The target was dipicolinate synthase from Eubacteriales, possibly a single domain of it.

Target sequence: MKHTLTFALAGGDVRQAYLGGLLAADGAQVRTIGLERSGTELEAGGAPRTLFAEADVILLPIPVMGTRGRLNAPLANAPYKLTDVLDAIPAGKPVYGGSVPRMVRDMAARRGIEVQDYLEREELALLNAIPTAEGAIQIAMEELPVTLHGLPVLVIGAGRIGTALAPRLRGLGAHVTVSARRYDDFARIRSGGYHYLDTRRLAGQLHAFPLVINTVPSPVLTRRVLADCAPDTLVIDLASGKGGVADDAGDLCRVIHALSLPGRVAPRSAAAAIYDTVCHMLEEEGLL

Starting minibinder sequence: DEEKDEELDKEVEKAVEKMMEEFKEEGIYDDENLSDEKLDEIKKRIAFYLYAKMPDDAEKDEIKDYMDEIYEDVYKEVAKFVREEYN

The predicted pose of the binder on its target:
């Protein structure tokens, strides 16, 4: 038998509202703060301290931290200080969020709260690679004056995003090359029917690719590597943080650093992936 | 208000720079023992606490006075963290 769970959702973008809707459709009670501008039909919570005390589970947003020490709550009528939110949570309450910085974990721990980061789950990373790949292709189609059909495309990295991206590009008729650094990845790329390159030896190779899509979160696109680009080469950098373009190399070609694509491209699908992941985490903990 | 946010951001940046210089001078950290990434983490932590302790209703012309009031508390809290974590 499933218990009727009460969830408190605090802040977030439209994904948080969709997540609440999925929970409610599954029979949970859901109350929200910091989603006033979302258009959601979910019940608004009252004072945070009471809301969090009455909830079985608290869902913080993705990312948890906004600017200026605030909860990430772009759909709120008024800002929430993150410390005030954490102060309102009872010690020992189950709390989940996406992209939880160490500083936030430290502040929560001082209050007897463990904020579990659902973005650390491999399953969510794999599911997010889908809208990330679709978003990268959308950017390429919008920004290039040619079809992807027959187009030489270099995908840098054979990880989660590269693996999602290569077959989608080929489905559109692109001539896909994937780069990696490990011999077993070279074999996997070849086995998949793609051309391969060594990421460590890209210098002198980029003139062949009007489209380059990077997924590697280290500065693999150095000035030496990018010097070989044709003048109209588009680089789409999907890597987190500072990305894969070296600090001193961004002026050598057209670069688009595309971050946070799942929420931008497919917020409902991104919320469904978070929903599945959080439900699995709750099942593992015996709460669902 | 955009002008208030800009003034707050400016004062926070000044306070972070001042506090990092004071930490180095007082031996709270040693540049040779900390990576640029860890130094950046310290700076971000200082900024976070300054923002968190700044009153929500501070007006633009009150920000400097409130910054003076909260500075020492933030200094002590972050210095304790740095000593415990990195030394």
């Amino acid at each position: 038998m499933k218990h009727t769970l009460t969830f408190a959702l605090a802040g977030g973008d439209v994904r948080q509202a969709y997540l609440g809707g999925l929970l409610a459709a599954d029979g949970a009670q859901v109350r929200t703060i910091g989603l006033e501008r979302s258009g959601t039909e979910l019940e608004a919570g009252g004072a945070p301290r009471t809301l969090f005390a009455e909830a079985d589970v608290i869902l913080l947003p993705i990312p948890v931290m906004g600017t200026r020490g605030r909860l990430n709550a772009p759909l709120a009528n008024a800002p929430y200080k993150l410390t005030d939110v954490l102060d309102a949570i009872p010690a020992g309450k189950p709390v989940y969020g996406g992209s939880v910085p160490r500083m936030v974990r430290d502040m929560a721990a001082r209050r007897g709260i463990e904020v579990q980061d659902y973005l650390e789950r491999e399953e969510l990373a794999l599911l997010n690679a889908i809208p990330t790949a679709e978003g990268a292709i959308q950017i390429a189609m919008e920004e290039l004056p040619v079809t992807l059909h027959g187009l030489p495309v270099l995908v840098i990295g054979a990880g989660r995003i590269g693996t999602a991206l290569a077959p989608r590009l080929r489905g559109l008729g692109a001539h896909v090359t994937v780069s990696a650094r490990r011999y077993d990845d070279f074999a996997r790329i070849r086995s998949g029917g793609y051309h391969y390159l060594d990421t460590r030896r890209l210098a002198g190779q980029l003139h062949a690719f009007p489209l380059v899509i990077n997924t590697v979160p280290s500065p693999v696109l150095t000035r030496r590597v990018l010097a070989d680009c044709a003048p109209d080469t588009l680089v789409i950098d999907l890597a987190s943080g500072k990305g894969g373009v070296a600090d001193d190399a961004g002026d050598l070609c057209r670069v688009i650093h595309a971050l946070s694509l799942p929420g931008r491209v497919a917020p409902r699908s991104a919320a469904a992936a978070i929903y599945d992941t959080v439900c699995h985490m709750l099942e593992e903990e015996g709460l669902l | 208000d955009e002008e208030k946010d800009e003034e707050l951001d400016k004062e926070v940046e000044k306070a972070v720079e001042k506090m990092m210089e004071e930490f180095k001078e007082e031996g709270i950290y040693d540049d040779e023992n900390l990576s640029d990434e860890k130094l950046d983490e310290i700076k971000k932590r200082i900024a976070f606490y300054l923002y968190a302790k700044m009153p929500d209703d501070a007006e633009k012309d009150e920000i400097k006075d409130y910054m003076d009031e909260i500075y020492e508390d933030v200094y002590k809290e972050v210095a304790k963290f740095v000593r415990e974590e990195y030394n």

All structures and outcomes below were computed, and none was measured by experiment.

The first trial combined D5->G, in the binder's first helix, with E77->V and E85->Q in its third. The old residues formed salt bridges with the target's R68, R110 and R102, respectively. The resulting binder was predicted to be looser than the starting design, which remained the reference. No reliable pose emerged, but removing carboxylates that had paired with arginines probably cost electrostatic attraction.

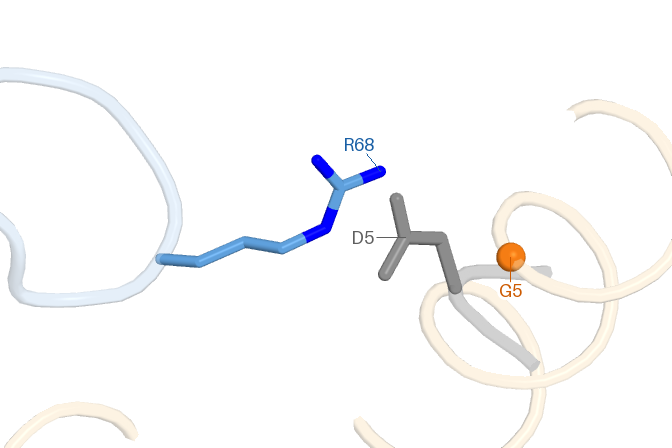
D5->G near the target's R68, with the variant laid onto the earlier pose, the old side chain gray, the new one orange and target residues blue. Dashes in these pictures mark polar contacts in a single prediction; the text goes by what most predictions agree on, which may be fewer bonds.

The second trial replaced the binder's D5, paired with the target's R68, through D5->W. It added K38->Q and K44->Q in the second helix, where only K44 brushed the target, at M103. Predicted binding went up, and the variant became the reference. W5 packed against R68, while the binder's D56 gained a salt bridge to the target's R70. An aromatic ring can lie favorably against arginine, although the tryptophan's contribution was not isolated.

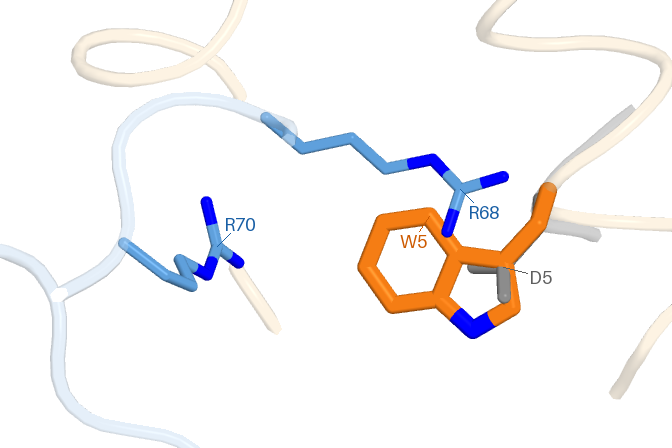
D5->W with the target's R68 and R70.

The third trial made R45->I and F48->V in the second helix and D56->Y in the following loop. R45 had bridged to the target's D106 and packed on M103, F48 had rested on a largely nonpolar patch including M65, L82, M103 and M107, and D56 had paired with R70 and K81. With these swaps, the modelled grip was far looser than that of the reference. The pose was uncertain, but valine was probably too small for the patch, and the other swaps removed useful charges.

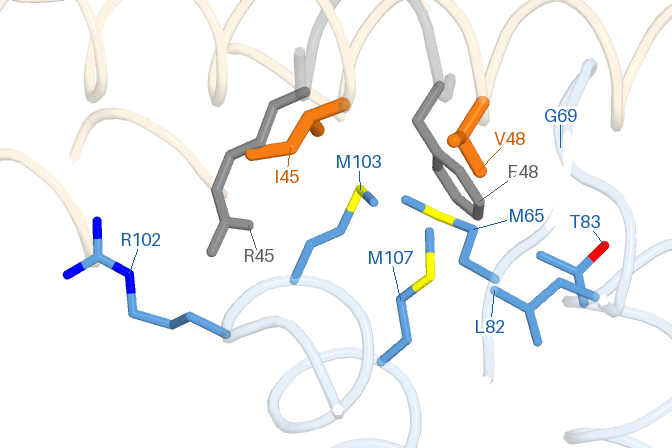
F48->V and R45->I with the target's M65, L82, R102, M103 and M107.

Next came D9->E in the first helix, R45->A and D56->S, at binder positions paired with the target's R68, D106 and R70/K81, respectively. These swaps weakened predicted affinity and were discarded. E9 kept its salt bridge and A45 still touched M103, but S56 only grazed the target's K81 and D84. The charge pairs lost at 45 and 56 probably outweighed new contacts from the binder's Y49 and Y51.

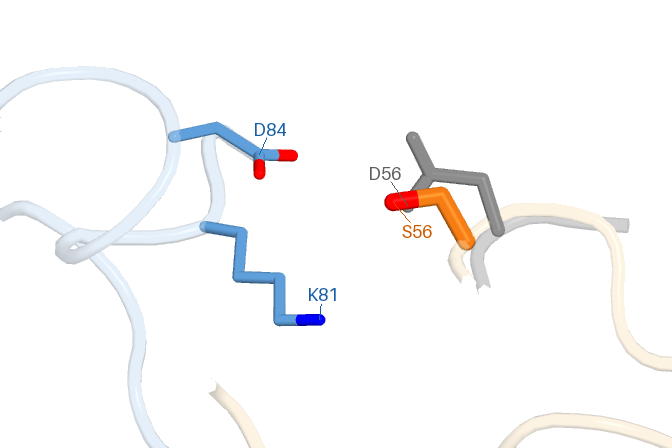
D56->S with the target's K81 and D84, the old binder laid onto the new pose.

The fifth trial, F48->Y, added only a hydroxyl to the binder's ring on the methionine-rich patch. Predicted binding suffered, and phenylalanine was retained. Y48 kept most of the packing but lost the target's T83, while the binder's M54 lost its backbone hydrogen bond to K81 and D56 its bridge to R70. The hydroxyl was probably hard to accommodate on this nonpolar surface.

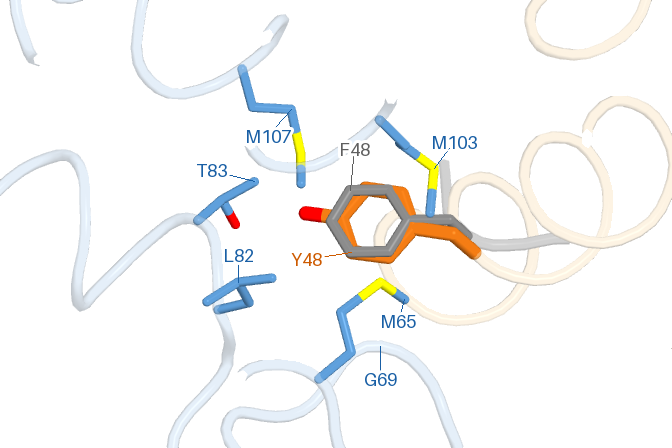
F48->Y with the target's M65, G69, L82, T83, M103 and M107.

The sixth trial brought together D31->E in a loop, E41->D in the second helix and E72->K in the third. Of the old residues, only E41 reached the target, grazing R102. The variant was a tighter predicted binder and took over as the reference. D41 lightly touched R102 and M103, the binder's Y86 gained a hydrogen bond to R102, and W5 reached R70. Backbone hydrogen bonds to the target's K81 disappeared, however, as did F48's contact with M65, so the contacts offered no clear explanation.

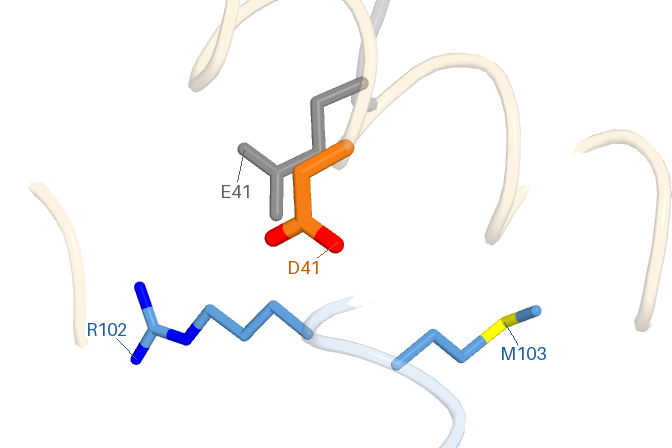
E41->D with the target's R102 and M103.

In the seventh trial, Y51->E replaced a second-helix ring that packed against the target's R68. Computed binding fell sharply, and the swap was dropped. E51 still touched R68 and hydrogen-bonded to the backbone of R68 and G69, but formed no salt bridge, and the binder's W5 lost contact with R70. These polar contacts apparently could not replace a broad aromatic face against the arginine.

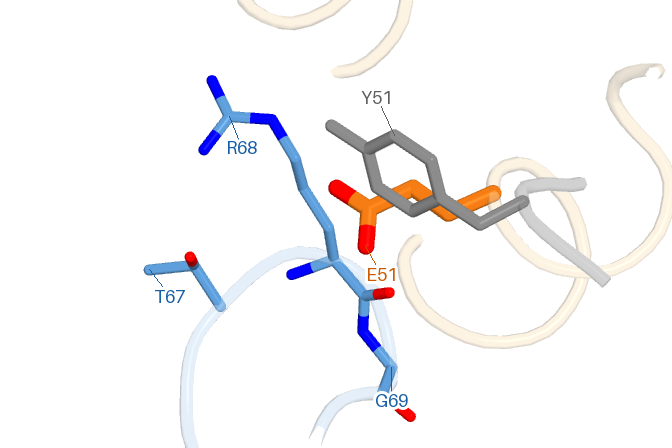
Y51->E with the target's T67, R68 and G69.

The eighth trial combined R45->F, Y51->F and D56->Q, whose old side chains met the target's M103 and D106, R68, and K81, respectively. The variant was expected to hold the target much more loosely than the reference did, and it had no dependable pose. Since position 51 stayed aromatic, the lost charges at 45 and 56 were plausible causes, though the tyrosine hydroxyl might also have mattered.

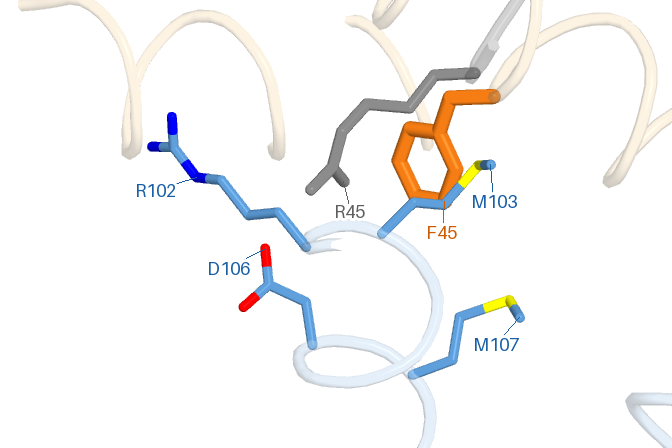
R45->F with the target's R102, M103, D106 and M107.

The ninth trial tested Y66->D at a third-helix position with no steady target contact. Predicted affinity was essentially unchanged, and the reference stood. D66 likewise stayed clear of the target. Elsewhere, the binder's E2 gained a salt bridge to the target's R68 while W5 lost R70, changes that may have offset each other.

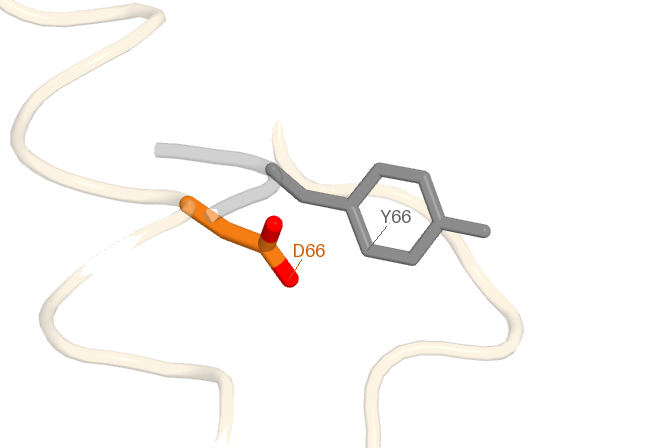
Y66->D, with no target residue close enough to be drawn.

The tenth trial repeated Y66->D alongside D1->S at the amino terminus and A52->S in the second helix. None of these positions touched the target consistently in the reference. Predicted binding improved, and all three swaps were carried forward. The new residues made no steady contacts, and the changes at the binder's E2 and W5 matched those of the ninth trial. The gain therefore seemed to require one or both serines, for reasons the contacts did not reveal.

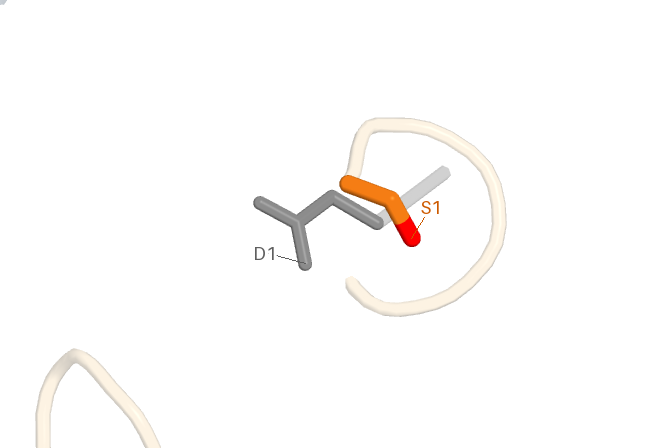
D1->S, with no target residue near enough to be shown.

The eleventh trial involved R45->K, Y51->A and E85->M, at binder positions engaging the target's M103 and D106, R68, and R102, respectively. The result was a far looser binder in the prediction and was set aside. No trustworthy pose was obtained. Lysine preserved the charge at 45, but the loss of the ring at 51 and the carboxylate at 85 probably weakened both ends of the interface.

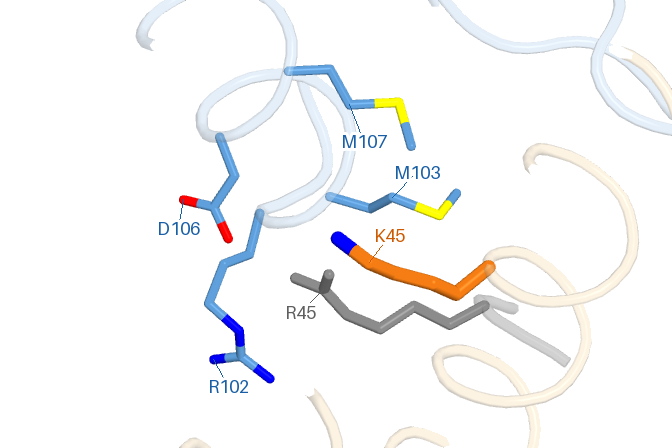
R45->K with the target's R102, M103, D106 and M107.

The twelfth trial joined E2->D and E6->K in the first helix to R45->W. E2 had paired with the target's R68, E6 had grazed it, and R45 had bridged to D106. Modelled binding dropped steeply, leaving the reference in place. In a shifted pose, D2 and K6 made no steady contact, W45 packed on M103 without the salt bridge, and the binder's D41 and Y86 lost R102. Extra packing by F48 apparently did not compensate for the missing polar contacts.

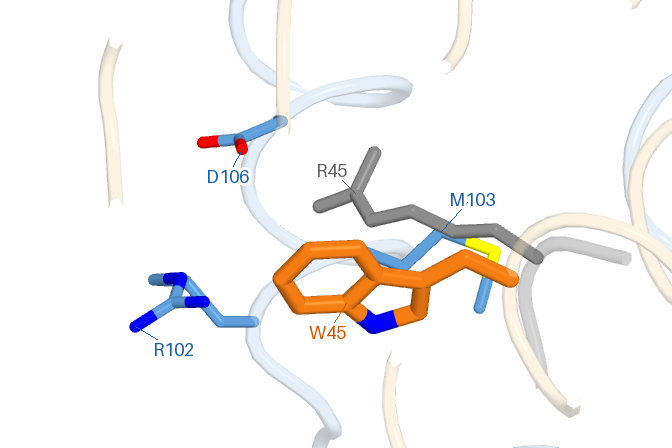
R45->W with the target's R102, M103 and D106.

The thirteenth trial made E77->L alone. This third-helix glutamate had paired with the target's R110 at the start but no longer made steady contact. With leucine, the binder was predicted to grip more tightly, and it became the reference. L77 made no steady contact either, but the binder's F48 regained the target's M65. The effect was presumably indirect, perhaps through better packing between the binder's helices.

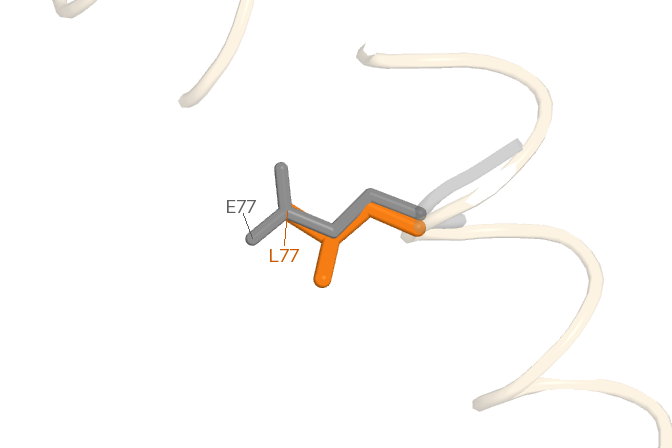
E77->L, with no target residue within drawing distance.

The fourteenth trial comprised Q44->L, R45->K and, in the binder's third helix, F81->W. Q44 had brushed the target's P101 and M103, F81 had brushed R102 and D106, and R45 had held M103 and D106. The swaps greatly weakened predicted affinity and were not kept. Without a credible pose the cause remained open: lysine may have been a poor substitute for arginine's flat guanidinium group, or tryptophan may have crowded the interface.

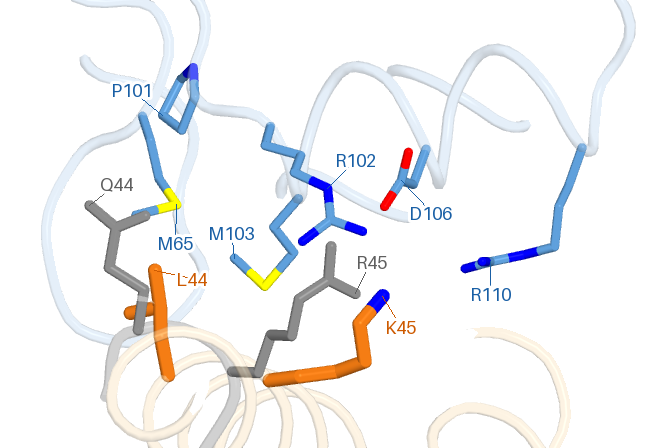
R45->K and Q44->L with the target's P101, R102, M103 and D106.

The fifteenth trial applied E2->I and D9->H to the binder's acids paired with the target's R68, and D56->E to a loop residue now barely reaching K81. Computed binding suffered badly, so the reference was kept. I2 made no steady contact, H9 only skimmed R68, and E56 remained marginal. The loss of the salt bridges to R68 was the likeliest cause.

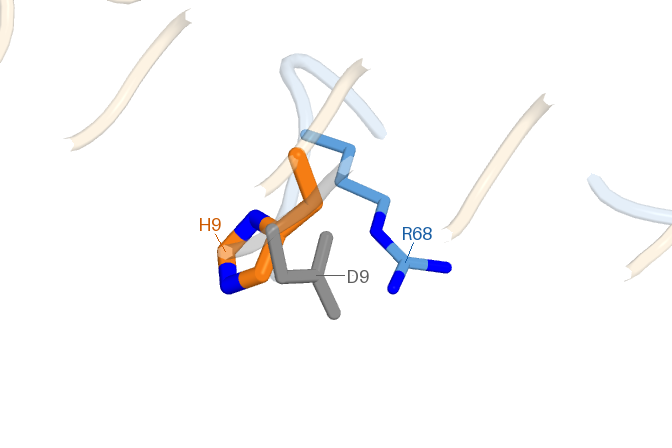
D9->H with the target's R68.

The sixteenth trial combined W5->E, at the binder's ring against the target's R68, with R45->D and E85->K, which reversed the charges paired with D106 and R102. The variant was predicted to bind far more loosely than the reference. The pose shifted, with E5 bridging to R68, D45 to R102 and K85 to D106. However, K85 also lay near the like-charged R102, and the binder's E2 and Y86 lost their bonds to R68 and R102. Exchanging salt-bridge partners apparently could not replace the original geometry and tryptophan packing.

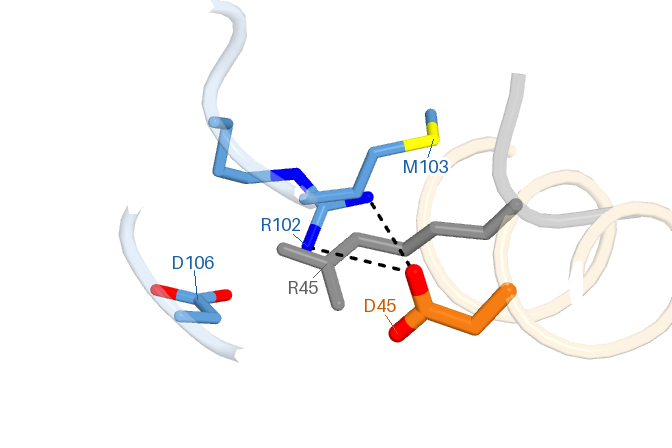
R45->D with the target's R102, M103 and D106.

The best design was that of the thirteenth trial, which had a confidently modelled interface and far better predicted binding than the start. It carried D1->S, D5->W, D31->E, K38->Q, E41->D, K44->Q, A52->S, Y66->D, E72->K and E77->L.

Final sequence: SEEKWEELDKEVEKAVEKMMEEFKEEGIYDEENLSDEQLDDIKQRIAFYLYSKMPDDAEKDEIKDDMDEIYKDVYKLVAKFVREEYN

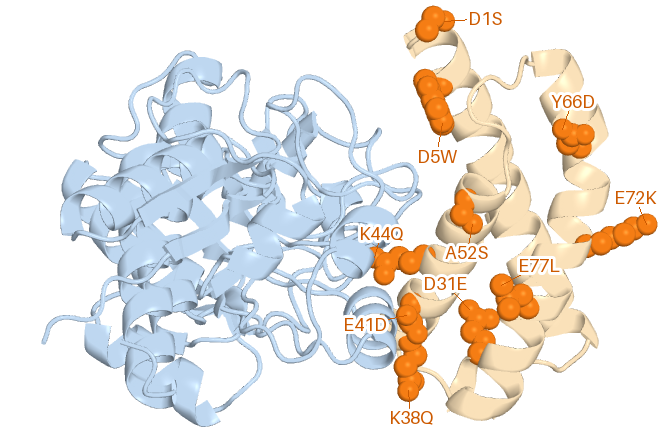
The final complex, with the target pale blue, the binder pale orange and side chains differing from the start as orange spheres.

For this target, the predictions favored a nonpolar center flanked by matched charges. Phenylalanine at binder position 48 covered the target's M65, G69, T83, M103 and M107. The target's R68 was best met by acids at 2 and 9 together with aromatic rings at 5 and 51. At the other end, the binder's D41, E85 and Y86 gave the target's R102 packing, a salt bridge and a hydrogen bond, respectively. Arginine at 45 linked M103 and D106, and despite its proximity to R102, every variant replacing it fared worse, although always with other swaps present. Leucine was favored at 77, away from direct contact.

The predictions most directly disfavored a hydroxyl on the ring at 48 and glutamate in place of tyrosine at 51. Combined swaps also argued against shrinking 48, removing the acids at 2, 9 and 85, or reversing the charges at 45 and 85.